# Editing a minibinder against an ASCH domain-containing protein

The target is an ASCH domain-containing protein from Actinomycetota.

Target sequence: MRPTKPDKSLDTSAAPAGQVVFRAVDHVVIRKLEHLTGSAGAPSVGFAVETRDRPGPAHKGGAFEGDVVHIQLHGGLIVARAKVRIGYVMEYSNIQEVRARTRGSALHGVADFWKGRPRYGYAALAALTEETWVQPPYWGGPRTYGYEWVLLDDVKKRATWLDKREPPRGDTADLPTRFRRWLTATTAKA

Starting binder sequence: MDEKMEKVFEFAVAIDPSALEIYFKWKSGELNNRESLEALKELLEAVGNEPARGLIEIIEEMLQ

A model of the two together, with the target as the first chain:
Amino acid sequence: MRPTKPDKSLDTSAAPAGQVVFRAVDHVVIRKLEHLTGSAGAPSVGFAVETRDRPGPAHKGGAFEGDVVHIQLHGGLIVARAKVRIGYVMEYSNIQEVRARTRGSALHGVADFWKGRPRYGYAALAALTEETWVQPPYWGGPRTYGYEWVLLDDVKKRATWLDKREPPRGDTADLPTRFRRWLTATTAKA
Amino acid sequence: MDEKMEKVFEFAVAIDPSALEIYFKWKSGELNNRESLEALKELLEAVGNEPARGLIEIIEEMLQ
Repeated sequence: MRPTKPDKSLDTSAAPAGQVVFRAVDHVVIRKLEHLTGSAGAPSVGFAVETRDRPGPAHKGGAFEGDVVHIQLHGGLIVARAKVRIGYVMEYSNIQEVRARTRGSALHGVADFWKGRPRYGYAALAALTEETWVQPPYWGGPRTYGYEWVLLDDVKKRATWLDKREPPRGDTADLPTRFRRWLTATTAKA
Repeated sequence: MDEKMEKVFEFAVAIDPSALEIYFKWKSGELNNRESLEALKELLEAVGNEPARGLIEIIEEMLQ
């Protein structure tokens, strides 16, 4: 029942008695605005990528052709959507092996995206197609530090990220204060 | 300055996603820093909420 090919999307649902794990058909990929490429007409995200020093959620769960990927900015807004064209997982001994799999995409050229990642470990990738801006953008789920790819693999999690709702309390109201704090820190470094 | 511009855009998009259009014009070079800040100010003035007014103050300081 479980596919074992590392370069293909996986359906990792086990069928133990009574409690089938919901397979994620929606995924949230968190991206810094500065790593997001494209034009006013369309995003050019290219790939969803997860790298970790141990098998992460996307490596374990996989992404499959036709799955929907929602692009969430660090600020919490979902701004873009795409579909998985092909997903695969790999173990790597050099981060450049993972980067090379994205050759030909805008993401490959975003050097800062590839910095600070584990030198060896486990990756999940999904080549994206049908990329579009979400109009109007809406607030997704809460920030999850350390996660760049969230699989919406249960009903509550899916609702948390995809149901429209008010901005989280404090996230936008204190933005000017947060900007001034960042500016102070950046000026001291310069 | 480019770090400051990226940060301003990050916060502007969080306040009003329409700022994304201005952002990509800035990244492409269609708008320079000043032109972008002026466009953001106009956008945020139309939004008119408290976070927008706060960011406008910061943008005005950057325009000095």

All structures and binding outcomes here are computed predictions, and none has been tested by experiment.

1. The first step changes the binder's F to D at position 9, in helix 1, and F to Y at position 24, in helix 2. The starting design serves as the parent, meaning the best design so far, and has no reliable placement on the target, so neither phenylalanine has known contacts. Relative to the parent, the pair is predicted to disfavor complex formation. The variant cannot be placed reliably either, leaving the loss unexplained, and both edits are dropped.

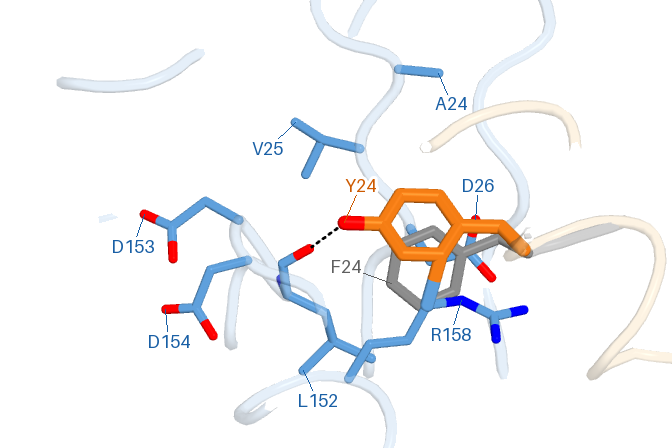
F to Y at position 24, with the old binder laid onto the new pose, showing the old side chain in gray, the new in orange, and target residues including V25, D26 and D153 in blue. Each close-up shows one of several predicted models, with close polar atoms joined by dashes; the text counts only contacts that most of the models share.

2. This step changes F to Y at position 9 and L to M at position 20, in helix 2. The old residues' contacts are again unknown. With the parent as the point of comparison, the computed outcome is a loss. Both edits are chemically mild, adding a hydroxyl and making a nonpolar side chain more flexible, but without a trustworthy complex neither can be blamed. The parent stays.

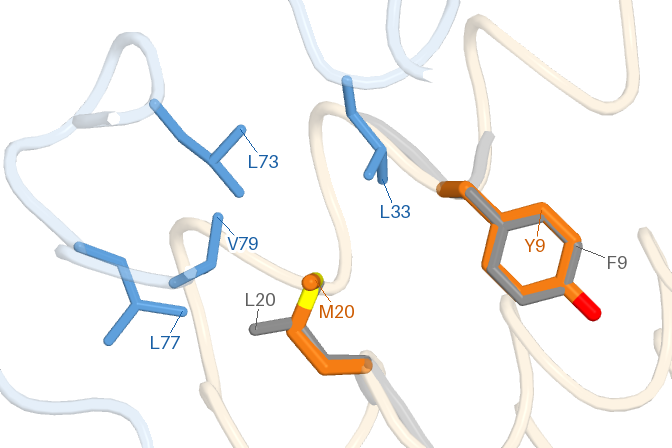
L to M at position 20 and F to Y at position 9, with the old binder laid onto the new pose beside target L33, L73, L77 and V79.

3. The edits are E to L at position 3, in helix 1, and E to V at position 61, in helix 4, where neither glutamate has an identifiable partner. Together they are expected to weaken binding. Trading charges for nonpolar side chains produces no well-defined binding mode, so contacts offer no explanation. Neither edit is kept.

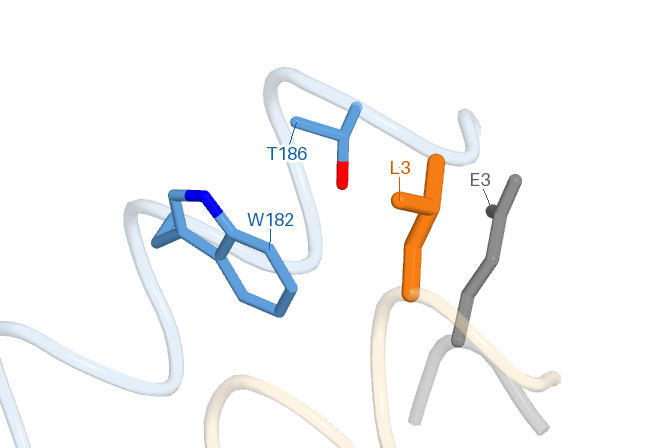
E to L at position 3, with target W182 and T186.

4. The edit is K to E at position 4, reversing the charge of a helix 1 residue whose contacts are unknown. The mutant is predicted to bind the target about as well as the parent does. Its placement remains uncertain, so the tie says little about what this position prefers. The lysine is retained.

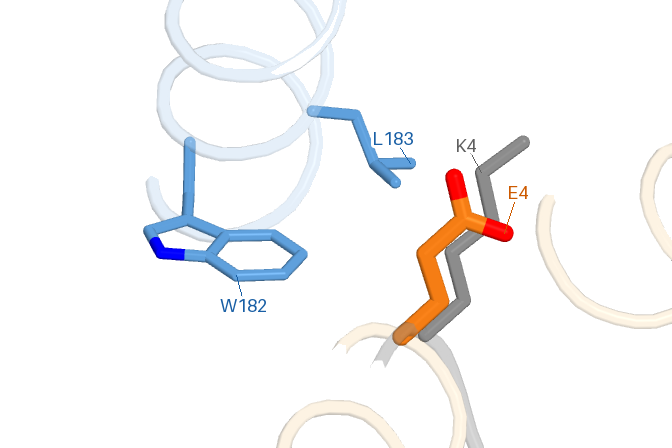
K to E at position 4, with target W182 and L183.

5. This step pairs F to Y at position 24 with L to F at position 55, in helix 4. Neither old residue has assignable contacts. The predicted effect on binding is favorable, and the binder now takes up a defined position. Its Y24 hydrogen-bonds to the backbone of target L36, while its F55 rests against target F179. The new hydroxyl and the contact between aromatic rings could each help seat the binder, and this step cannot separate them. Both edits enter the new parent.

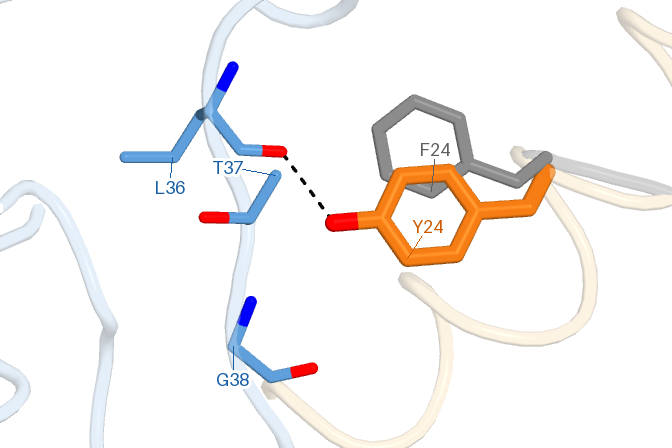
F to Y at position 24, with the old binder laid onto the new pose beside target L36, T37 and G38.

6. The edit is Y to N at position 24, replacing the tyrosine that hydrogen-bonds to the backbone of target L36. Relative to the parent, it seems in the prediction to leave complex formation about unchanged. The shorter N24 makes no lasting contact with the target, so the tyrosine's hydrogen bond appears dispensable. That hints that F55 matters more in step 5, although its edit is never tested alone. The parent keeps Y24.

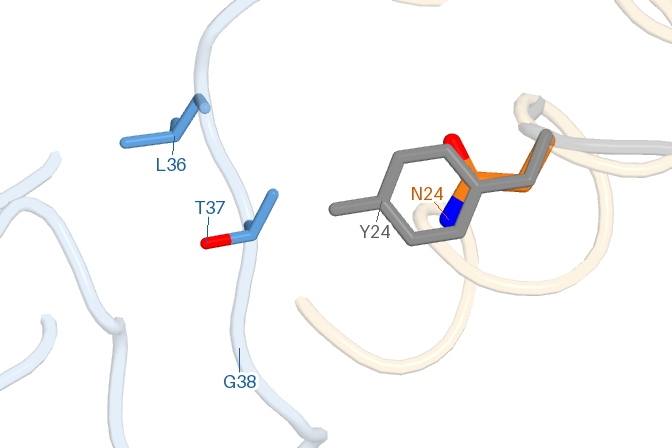
Y to N at position 24, with target L36, T37 and G38.

7. This step changes E to Q at position 3 and E to W at position 61. In the parent, E3 only grazes target W182, whereas E61 forms a salt bridge with target R180. The computed outcome against the parent is a large loss, and the binder no longer has a dependable placement. Exchanging a charge partner for a bulky ring is a plausible cause, though the edit at position 3 may contribute. Both are discarded.

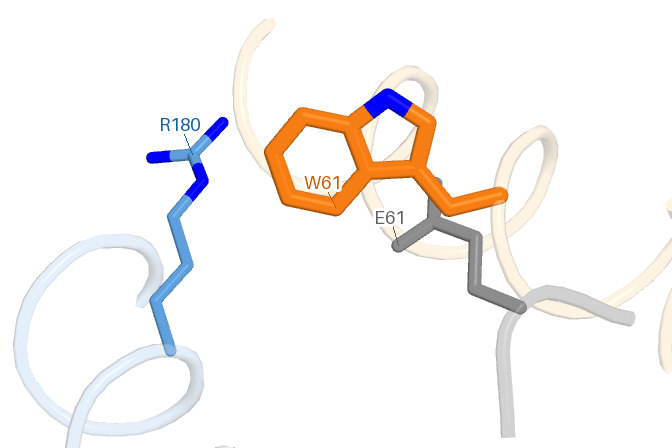
E to W at position 61, with target R180.

8. The edit is A to W at position 14, in helix 1. The alanine sits against target P137, and its backbone hydrogen-bonds to target Q135. The change is expected to weaken binding. W14 reaches target G75, W139, L175 and R178, but the whole binder shifts. Binder P17 picks up target P137, while binder E10 loses both its packing against target L33 and L73 and its hydrogen bond to the G75 backbone. The ring probably needs more room than the site offers, and so makes its own contacts at a neighbor's expense. A14 stays.

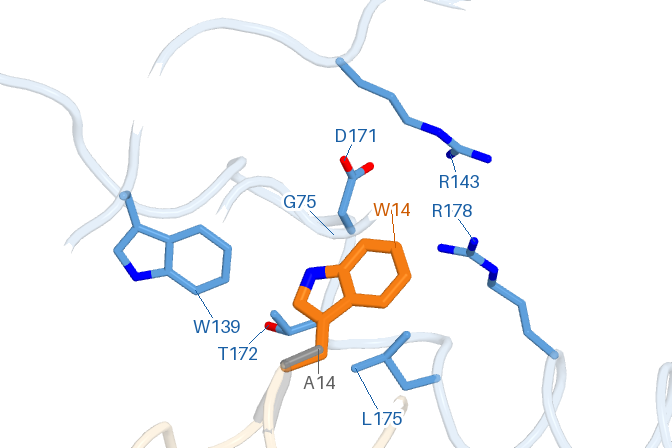
A to W at position 14, with the old binder laid onto the new pose near target G75, W139, L175 and R178.

9. The edit is L to N at position 20, where the leucine lies against target T37, G38 and W133. The mutant is predicted to bind far less avidly than the parent, and no convincing complex emerges. Asparagine is near leucine in size but polar, so it is probably a poor cover for the tryptophan ring. It also tends to be less suited to helices. L20 is retained.

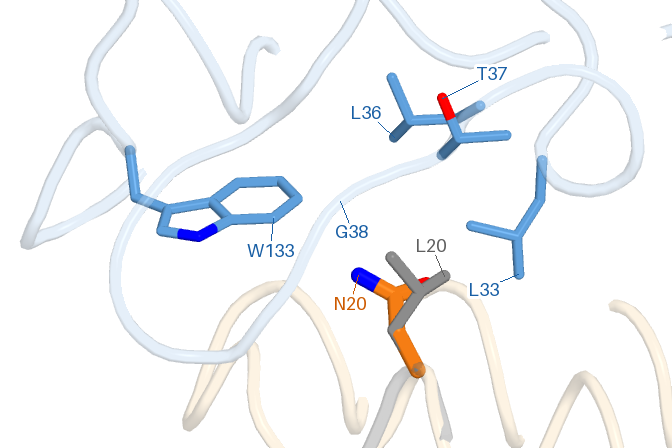
L to N at position 20, with the variant laid onto the parent's pose near target T37, G38 and W133.

10. This step changes F to T at position 9 and A to E at position 14. Binder F9 just brushes target L33, and A14 contacts target P137 and Q135 as before. The modelled effect on binding is strongly unfavorable, and the binder's position becomes uncertain. Glutamate may force a charge into a tight, largely nonpolar spot, while threonine may destabilize helix 1. Their shares cannot be separated, and neither is carried forward.

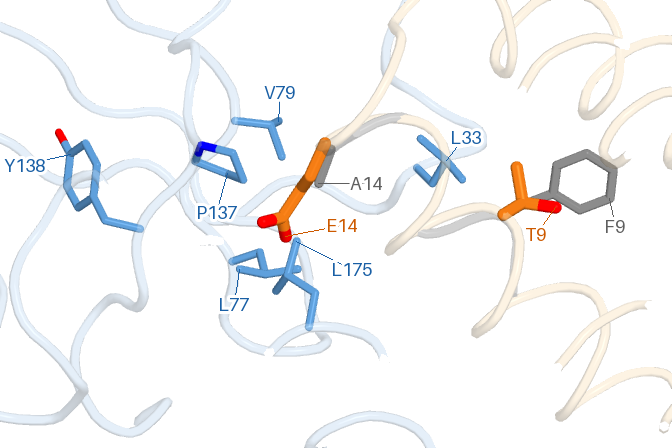
A to E at position 14 and F to T at position 9, with the variant laid onto the parent's pose near target L33, L77, V79 and P137.

11. The edit is K to E at position 7, in helix 1, where the lysine lies along target F179 and W182. Relative to the parent, it is predicted to favor complex formation strongly. E7 itself holds no persistent contact, but binder F11 gains packing against target W182, and binder L20 loses touch with target T37. The contacts alone hardly explain so large a gain. Removing the lysine may give F11 better access, and a negative charge may suit a target helix that carries R178 and R180. This variant becomes the parent.

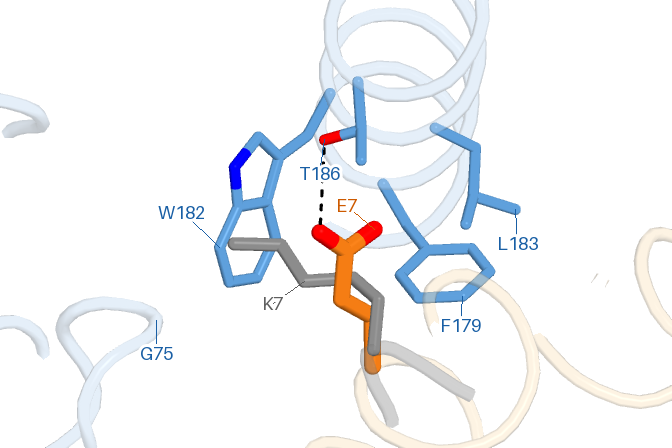
K to E at position 7, with target F179, W182, L183 and T186.

12. The edits are F to L at position 11 and E to D at position 61. Binder F11 nestles among target L77, W139, L175, F179 and W182, while E61 has no stable partner in this parent. Compared with the parent, the predicted outcome is a heavy loss. L11 reaches only target F179, and D61 also lacks a partner. The likeliest reading is that leucine underfills a hydrophobic pocket suited to a broad ring, although a cost from the aspartate cannot be excluded. The parent is unchanged.

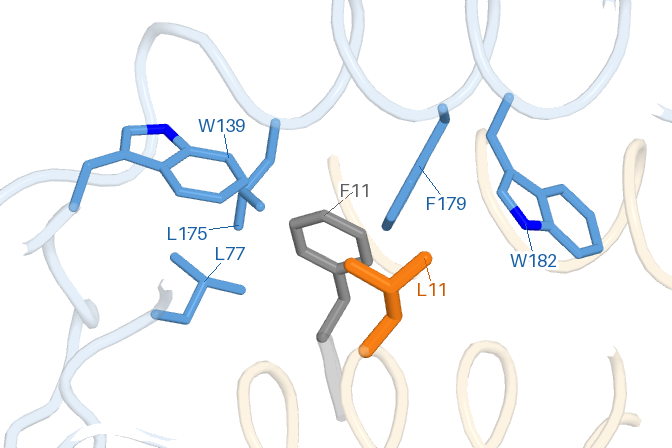
F to L at position 11, with target L77, W139, L175, F179 and W182.

13. This step changes E to R at position 10, in helix 1, and G to A at position 54, in helix 4. Binder E10 leans on target L33 and L73 and hydrogen-bonds to the G75 backbone, whereas binder G54 has no consistent target contact. The pair is expected to weaken binding greatly, and the variant cannot be placed with confidence. Glutamate can accept a hydrogen bond from a backbone amide, a role that the longer, positive arginine is unlikely to fill. The added methyl at position 54 could also matter. Both edits are dropped.

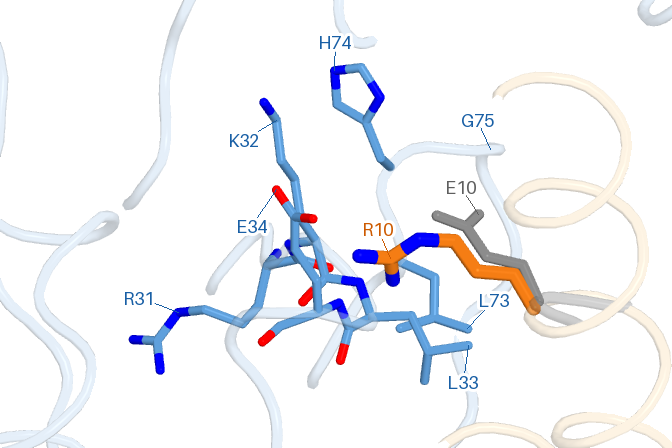
E to R at position 10, with the variant laid onto the parent's pose near target L33, L73, H74 and G75.

14. The edits are E to Q at position 10 and Y to L at position 23, in helix 2. Binder E10 has the contacts just described, and binder Y23 covers target L33 and E34 while hydrogen-bonding to the E34 backbone. By prediction, the mutant should bind much less avidly than the parent, and it has no clear binding mode. Glutamine keeps roughly the shape of glutamate without the charge, and leucine lacks both the ring and the hydroxyl of tyrosine. Either change could loosen the hold around target L33, and neither is kept.

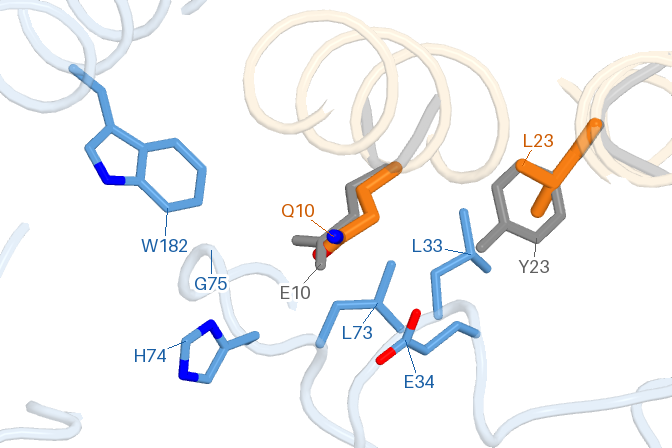
E to Q at position 10 and Y to L at position 23, with the variant laid onto the parent's pose near target L33, E34, L73 and G75.

15. This step changes K to I at position 4 and S to A at position 18, in helix 2. Binder K4 makes no sustained target contact, and S18 only skims target A40. The computed effect on binding is strongly unfavorable. I4 now meets target W182 and L183, while A18 still skims A40. Binder E3 and P51 gain contact with target W182 and T172, respectively, but binder F11 loses target L77 and W182. The added contacts at the rim may come at the cost of seating F11 in its pocket. The parent stays.

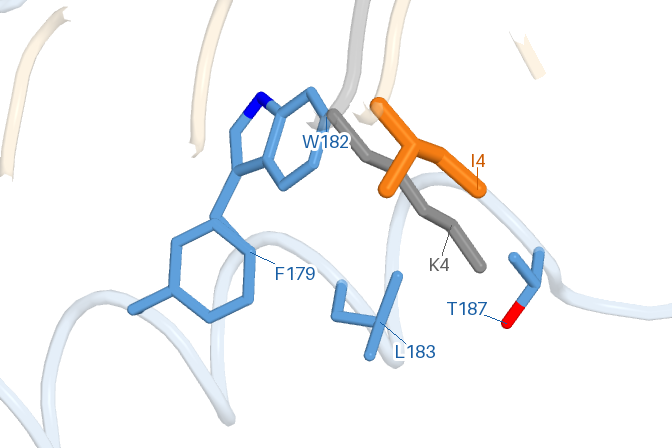
K to I at position 4, with target F179, W182, L183 and T187.

16. The edits are I to L at position 15, in helix 1, and Y to R at position 24. In this parent, I15 lightly touches target Q135, and Y24 has only glancing contact with target L36, T37 and G38. Relative to the parent, the pair is predicted to favor complex formation. L15 remains marginal at Q135, while R24 hydrogen-bonds to the backbone of target G38. Binder E7 gains packing against target T186, and binder F11 loses target W182. Arginine's reach and hydrogen-bond donors may suit the loop's backbone carbonyls, but neither edit is tested alone. Both are carried forward.

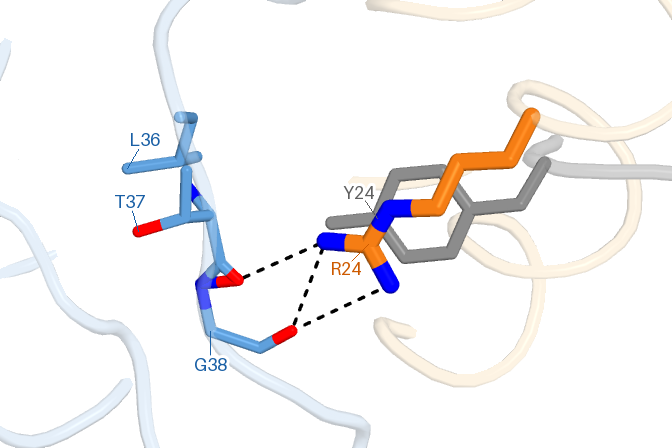
Y to R at position 24, with target L36, T37 and G38.

The best design overall comes from step 16 and is predicted to bind far better than the start. Its net edits are K to E at position 7, I to L at position 15, F to R at position 24 and L to F at position 55.

Final binder sequence: MDEKMEEVFEFAVALDPSALEIYRKWKSGELNNRESLEALKELLEAVGNEPARGFIEIIEEMLQ

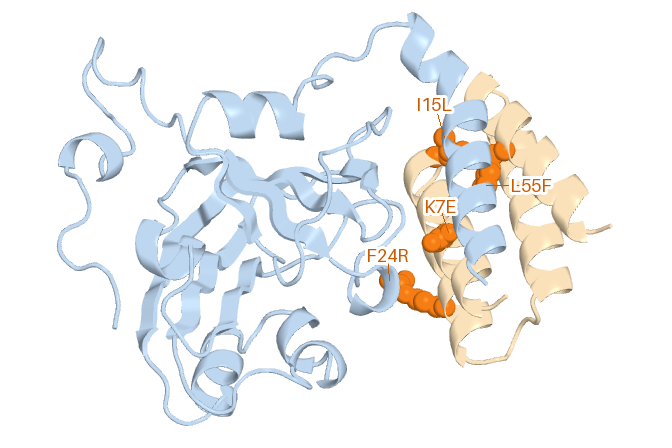
The whole final complex, with the target in pale blue, the binder in pale orange and the side chains that differ from the start as orange spheres.

The predictions favor a binder with a hydrophobic center facing target L77, L175 and F179. An aromatic ring at binder position 11 lies against these residues, with binder F55 and I58 also meeting F179. Position 14 appears to need a small side chain against target L77 and P137, and position 20 a nonpolar one that joins binder V13 and P17 around target W133.

Around that center, the favored design uses polar side chains to engage the target's backbone: glutamate at position 10 for G75, tyrosine at 23 for E34, and arginine at the more tolerant position 24 for G38. Glutamate is strongly preferred to lysine at position 7, where it ultimately lies against target W182 and hydrogen-bonds to T186. Binder K27 and E61 add salt bridges to target E34 and R180, respectively, although the latter comes and goes between designs.

The predictions argue against bulk at position 14 and a small polar residue at position 20. With less certainty, because the edits come in pairs, they also argue against shrinking F11, replacing E10, Y23 or E61, and adding hydrophobic contacts at the rim that disturb the packing at the center.